Researcher: The target is the type II secretion system pilot lipoprotein GspS-beta from Vibrio.

Target sequence: MNKLLIALGLTTVLFGCSSSHSDQDEQLTLLAANRANIIQSKLPVKSGPLSIMRASSNGKIIELMMIYNETAPGAKPIQVILNHSIKQYCLQADTKANLDAGINYRIKMRNSRGQLMIDQLLTKATCKKSS

Starting minibinder: QQEEEEEEKIFLQLELQQLQEKFQKLQEKKKELKKKIKQGGGKESRKLYQEYQKAAQIQQLVKFLLVALILHIDGSSSSSSSSD

Backbone model:
């Protein structure tokens, strides 16, 4: 009798409790994946020396992979491009909303030879420093 | 060679104008959707929110492209000013 009631009580509690914690993390993971898929549907794109090639997600992180052609005439150093892009990205209200919710970004930039030059995690703390 | 550089600058300026127009159109679409979301409710609000998020993600992508293009154009035109 008591052992059966304890088992039923545990089952009922699991139904109630599981919706409060793991549900939020699962929702953020699904949101990051959906938003990455939206971006991916528009890729690849190119503007001047910058190409954006892939968008994907890893947990609550939206990952972007880019190629920067540093050999183009007048091309700025890749770190200059990254720094200005982060500054402008952090100013967007939609970026702030994602970071506040717990979704982060990872920006990967390769040079024209395919070498990984930048692997930058963009967080709420990153945007506080650039403001 | 100078004619090719001039043609590329014209092309880059046209690309810049097109990206700026796309950014502005997405901003206007987001404002319109946000207004409709505030006025509507229920199932219509969820569909409108999905459209808002699609426009927002595309606009963030366009912003990234704009920054890169603006810096490229400025770098090409400001090479002589670095002689100060």
């Amino acid at each position: 009798m008591n052992k059966l009631l304890i088992a039923l009580g545990l089952t009922t509690v699991l139904f109630g409790c599981s919706s409060s914690h793991s549900d939020q993390d699962e929702q953020l993971t699904l949101l990051a994946a959906n938003r990455a898929n939206i971006i991916q549907s528009k890729l690849p794109v190119k503007s001047g020396p910058l190409s954006i090639m892939r968008a994907s997600s890893n947990g609550k992180i939206i990952e972007l992979m880019m190629i920067y052609n540093e050999t183009a005439p007048g091309a700025k150093p890749i770190q200059v491009i990254l720094n200005h892009s982060i500054k402008q990205y952090c100013l967007q209200a939609d970026t702030k909303a994602n970071l506040d919710a717990g979704i982060n970004y990872r920006i990967k930039m390769r040079n024209s030879r395919g070498q990984l030059m930048i692997d930058q995690l963009l967080t709420k703390a990153t945007c506080k420093k650039s403001s | 060679q100078q004619e090719e550089e001039e043609e590329e600058k014209i092309f880059l300026q046209l690309e810049l104008q097109q990206l700026q127009e796309k950014f502005q159109k997405l901003q206007e679409k987001k404002k319109e959707l946000k207004k409709k979301i505030k006025q509507g409710g229920g199932k219509e609000s969820r569909k409108l929110y999905q459209e808002y998020q699609k426009a927002a993600q595309i606009q963030q992508l366009v912003k990234f492209l704009l920054v890169a293009l603006i810096l490229h154009i400025d770098g090409s035109s400001s090479s002589s000013s670095s002689s100060d």

All structures and binding effects here are computed predictions, not measurements.

My claim is that the binder variant A56V+G75S binds better than its parent, the best design so far. Do you agree?

Modeller: I disagree; predicted binding is about equal. Both substitutions lie in the binder's second helix. V56 rests against target D94 as alanine does, while S75 adds a hydrogen bond to the backbone of target G74 and leans on target K76. The starting design remains the parent.

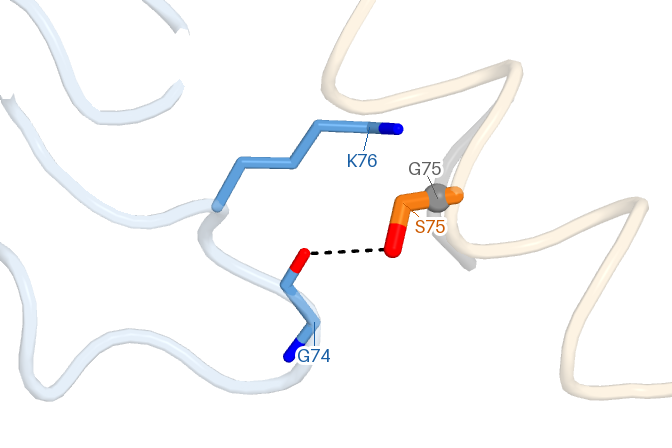
G75S beside target G74 and K76, with the old side chain gray, the new one orange and target residues blue. In every panel, a dashed line is a polar contact in that particular model; only those that persist from model to model count as bonds in the text.

Researcher: Is E15L+Q53N+F64M worse at binding than the parent?

Modeller: Yes, it is predicted to be far worse, with no reliable bound structure. In the parent, binder E15 and Q53 hydrogen-bond to target S47 and R35, and binder F64 sits among target I52, M66, S85, Y89 and I107. Leucine's side chain cannot hydrogen-bond, asparagine is shorter and methionine lacks the ring, so any could contribute.

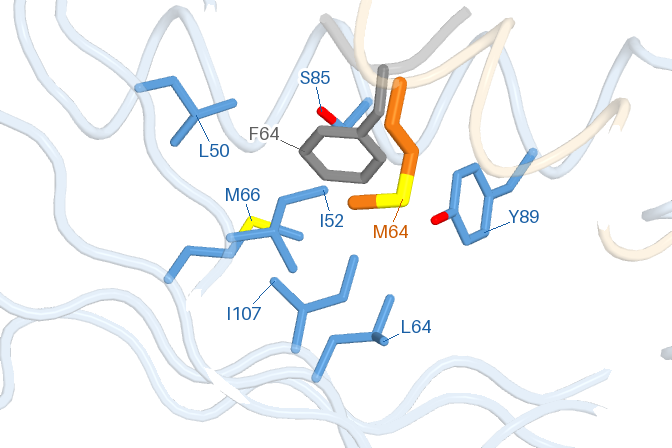
F64M with target L50, I52, L64, M66, S85, Y89 and I107.

Researcher: Does binding rise after K54A+L71F?

Modeller: No, predicted binding falls. A54 still meets target I38, and F71 still meets target I81 and H84. However, binder Q57 loses target I38 and binder V67 loses target S85, suggesting that the second helix seats a little differently.

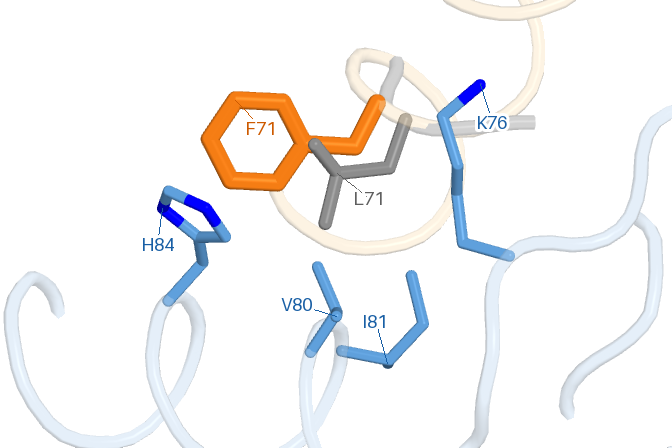
L71F with target K76, V80, I81 and H84.

Researcher: I claim L65F+H72T binds better than the parent. Agree or disagree?

Modeller: Agree, it is predicted to bind better, and it becomes the parent. Binder L65 lies against target V45, S47 and I52. Phenylalanine gives up a backbone hydrogen bond to S47 but also reaches target K46 and L50, so its broad ring may cover these strands better. T72 keeps histidine's contact with target P49 and adds target G74. Either substitution could be responsible.

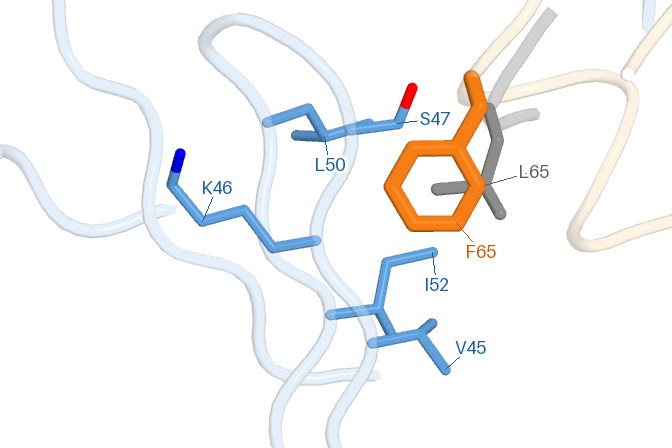
L65F with target V45, K46, S47, L50 and I52.

Researcher: Does Y52R+K54Q bind worse than the parent?

Modeller: No, it is computed to be equivalent, and the parent stays. Binder Y52's hydrogen bond to target D94 becomes a salt bridge with arginine, and Q54 touches target I38 as lysine does. Swapping one polar interaction for another seems to gain little here.

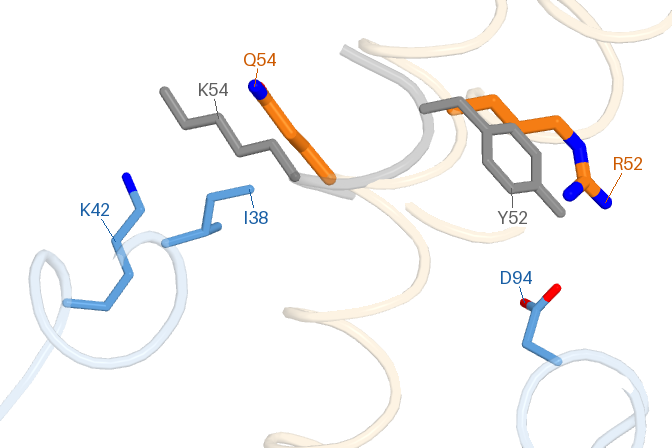
Y52R and K54Q with target I38, K42 and D94.

Researcher: Determine whether binding rises after S80T+S81R.

Modeller: It stays flat in the prediction. These positions near the binder's C-terminus make no lasting target contact before or after. Binder E15 stops packing against target S47, at no evident cost.

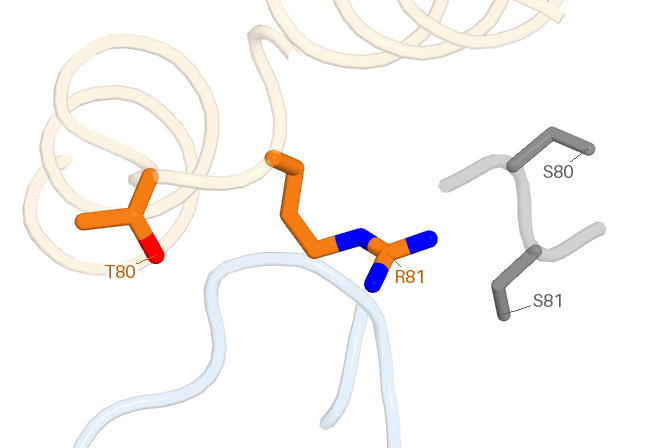
S80T and S81R, with the old binder laid onto the new pose and no target residue close enough to draw.

Researcher: Suppose I say L19F+F65E is a better binder than the parent. Do you agree?

Modeller: No, it is predicted to be far worse, and no trustworthy pose emerges. Glutamate puts a charge where the binder's ring covers target V45, L50 and I52, and burying charge against hydrocarbon is costly. That is the likelier cause, since binder L19 only grazes target S47, though a bulkier F19 could also interfere.

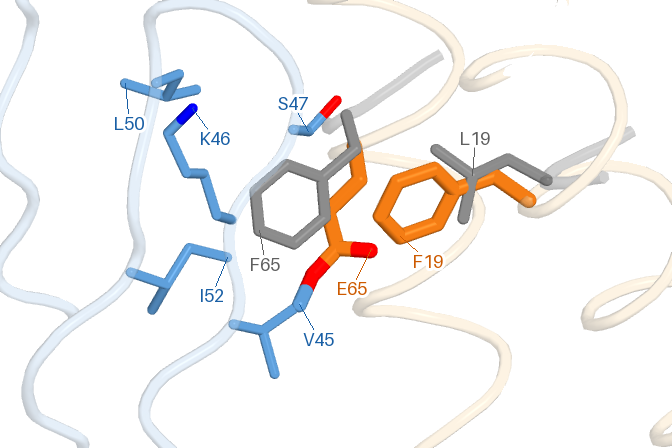
F65E and L19F with target V45, K46, S47, L50 and I52.

Researcher: Is K63M+F64L a worse binder than the parent?

Modeller: No, it is predicted to be far better, and it takes over as parent. M63 keeps lysine's contacts with target Q88 and Q92 and adds target Y89, plausibly because an uncharged chain suits the aromatic ring. L64 retains target M66 and Y89, trading target S85 and I107 for I52. Binder L61 also regains target L43. The pair may let the helix settle more snugly.

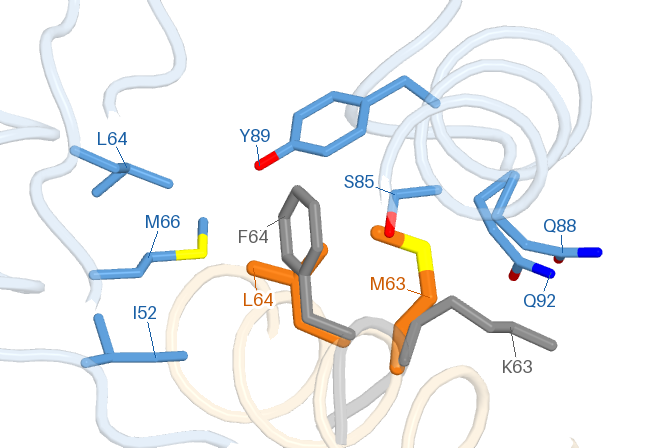
F64L and K63M with target I52, L64, M66, S85, Q88, Y89 and Q92.

Researcher: Does binding go up with M63K+G75V?

Modeller: No, it drops in the model. The restored lysine hydrogen-bonds to target Q88 but loses target Y89, while binder L61 and L64 lose target L43 and M66, respectively. V75 only brushes target K76. This supports methionine at 63, although valine may share the blame.

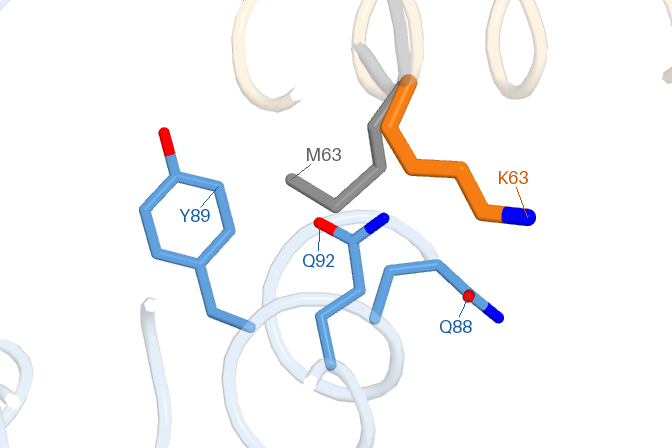
M63K with target Q88, Y89 and Q92.

Researcher: My claim is that E8M+I37D+K54R outbinds the parent. Agree or disagree?

Modeller: Disagree; predicted binding is far worse, with no dependable placement on the target. In the parent, binder E8 touches target P73, binder K54 touches target I38, and binder I37 has no stable target contact. Aspartate forms helices poorly and might unsettle the binder's first helix, but the contacts do not reveal the cause.

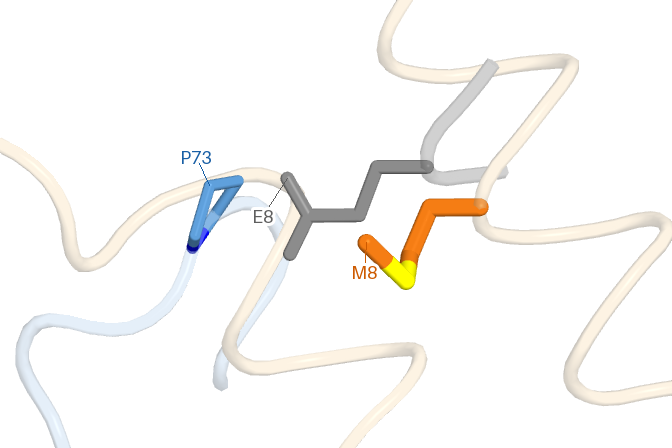
E8M near target P73, with the variant laid onto the earlier design's pose.

Researcher: Is E5L+Q60H+S76L worse at binding than the parent?

Modeller: No, it is predicted to be better, making it the new parent. L5, on the first helix, reaches target P73, which glutamate does not. L76 packs against target P73 and G74, where serine only skims them. H60 preserves glutamine's hydrogen bond to target Y89 and contact with T95, and adds target Y105. Nonpolar cover for the proline and a ring beside the tyrosines could both help.

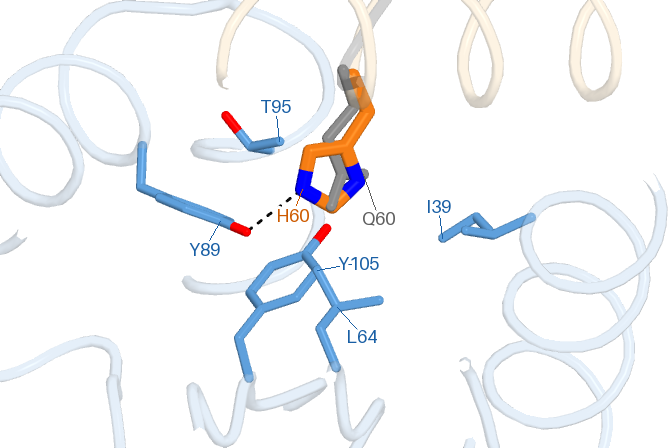
Q60H with target I39, L64, Y89, T95 and Y105.

Researcher: Determine whether I58S+L71G raises binding.

Modeller: Predicted binding stays flat, so the parent is kept. S58 replaces isoleucine's packing on target K42 with a hydrogen bond. G71 abandons leucine's contacts with target V80, I81 and H84. Either that patch contributes little or other changes compensate.

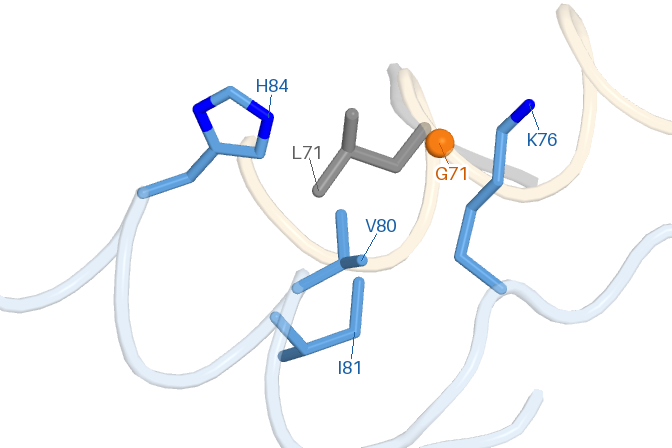
L71G with target K76, V80, I81 and H84.

Researcher: I claim I58S+V67I improves on the parent. Do you agree?

Modeller: I disagree; the two are predicted to bind about equally. S58 again hydrogen-bonds to target K42, and I67 meets target H84, S85 and Q88 just as valine does. The extra carbon finds no new partner.

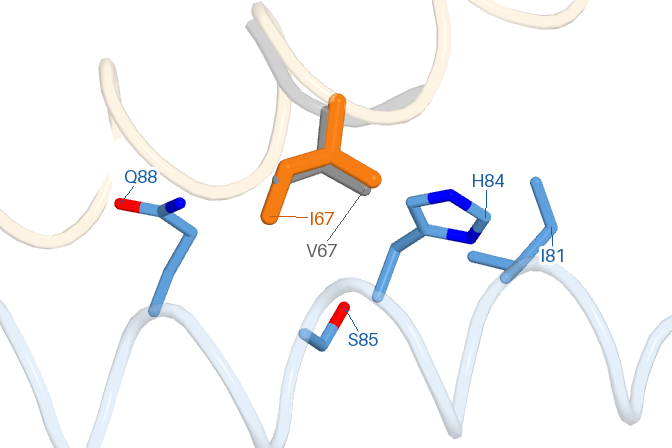
V67I with target I81, H84, S85 and Q88.

Researcher: Does L12N+L71G bind less well than the parent?

Modeller: Yes, it is predicted to be worse. N12 loses leucine's faint touch on target G48, and G71 again leaves target V80, I81 and H84. This time binder T72 also loses target P49 and G74, and binder L76 loses target P73. Since L71G is tolerated alongside I58S, asparagine or the combination may be loosening the hold on these loops.

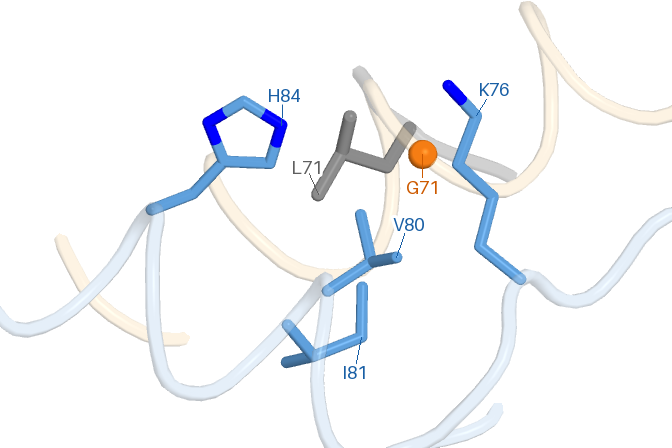
L71G beside target K76, V80, I81 and H84.

Researcher: Does binding rise after L5I+K30Y?

Modeller: No, computed binding falls. I5 loses leucine's contact with target P73. Y30, also on the first helix, gives up lysine's salt bridge to target D94 and only grazes target A93. Binder Q57 gains a hydrogen bond to D94, apparently too little to compensate. Either loss could matter.

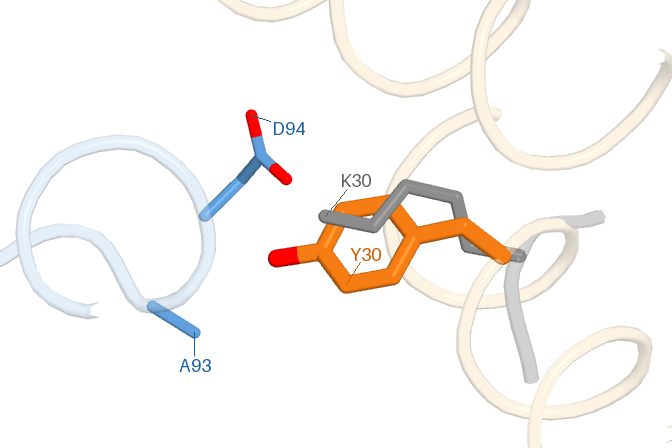
K30Y with target A93 and D94.

Researcher: Take the claim that K54N+S79M binds better than the parent. Agree or disagree?

Modeller: Disagree; the prediction is about equal. N54 keeps only a trace of lysine's contact with target I38, while M79 just reaches target G74, which serine does not. Both positions look peripheral.

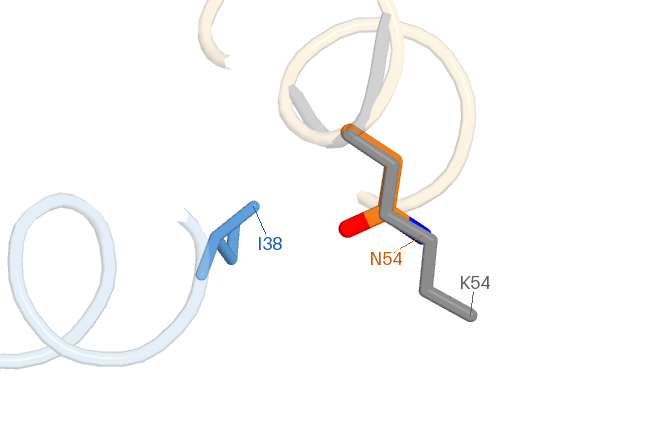
K54N with target I38.

Researcher: Is L71F+L76Y a poorer binder than the parent?

Modeller: No, it is predicted to be equivalent. F71 keeps target V80, I81 and H84 and adds K76, while Y76 covers target P73 and G74 as leucine does. Rings fit without evident benefit, so the earlier decline with K54A+L71F need not come from phenylalanine alone.

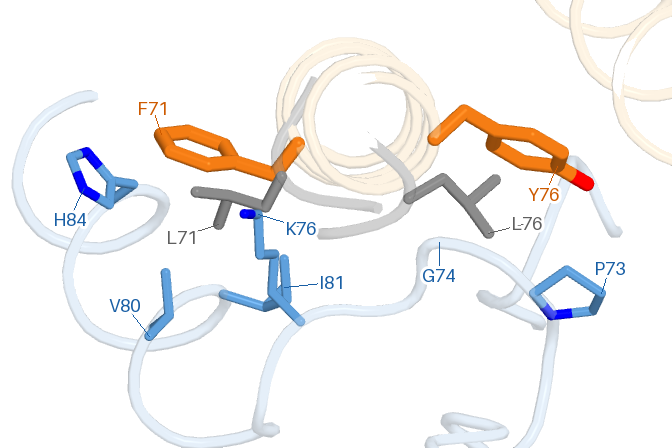
L71F and L76Y with target P73, G74, K76, V80, I81 and H84.

Researcher: Determine whether binding rises after L71G+S78E.

Modeller: No, it stays level in the prediction. G71 again gives up target V80, I81 and H84, while E78 forms a salt bridge with target K76, where serine has no steady partner. The gain might offset the loss, or both might be small.

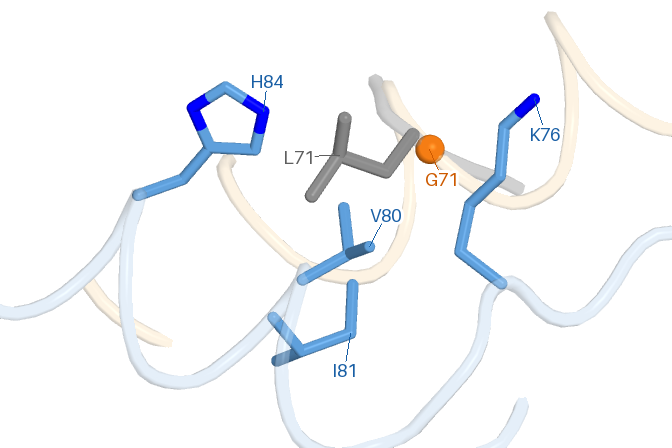
L71G with target K76, V80, I81 and H84.

Researcher: Which design is best overall, and what does this target want?

Modeller: The best carries E5L+Q60H+K63M+F64L+L65F+H72T+S76L. It has a confidently modelled interface and is predicted to bind far better than the start.

Final sequence: QQEELEEEKIFLQLELQQLQEKFQKLQEKKKELKKKIKQGGGKESRKLYQEYQKAAQIQHLVMLFLVALILTIDGLSSSSSSSD

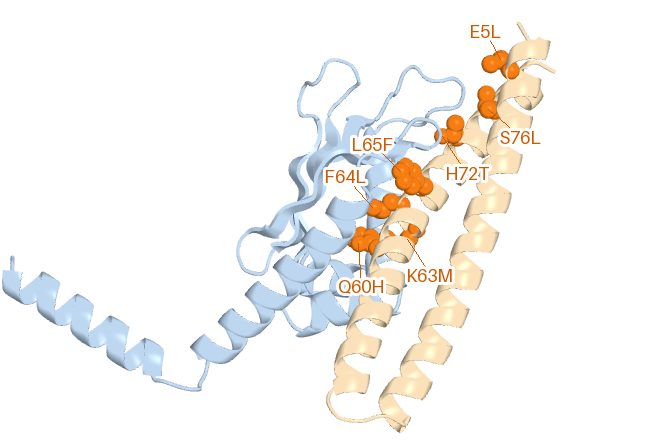
The whole final complex, with the target pale blue, the binder pale orange and side chains that differ from the start as orange spheres.

Modeller: The predictions favor a largely nonpolar face on the binder's second helix. Binder L61 and L64 meet target I52, binder F65 spreads over target V45, L50 and I52, and binder M63 and H60 lie against target Y89, with histidine also hydrogen-bonding to it.

At the edges, they favor leucines at binder 5 and 76 against target P73, with tyrosine also accepted at 76, and threonine at 72 beside target P49. The best design keeps polar links from binder K30 to target D94, binder E15 to target S47 and binder Q53 to target R35. Binder positions 58, 71, 80 and 81 appear more forgiving.

The predictions argue against charge at binder 63 or 65, aspartate at 37, and giving up the contacts at 5 and 30 together. Because substitutions always come in groups, these preferences for individual residues remain inferences.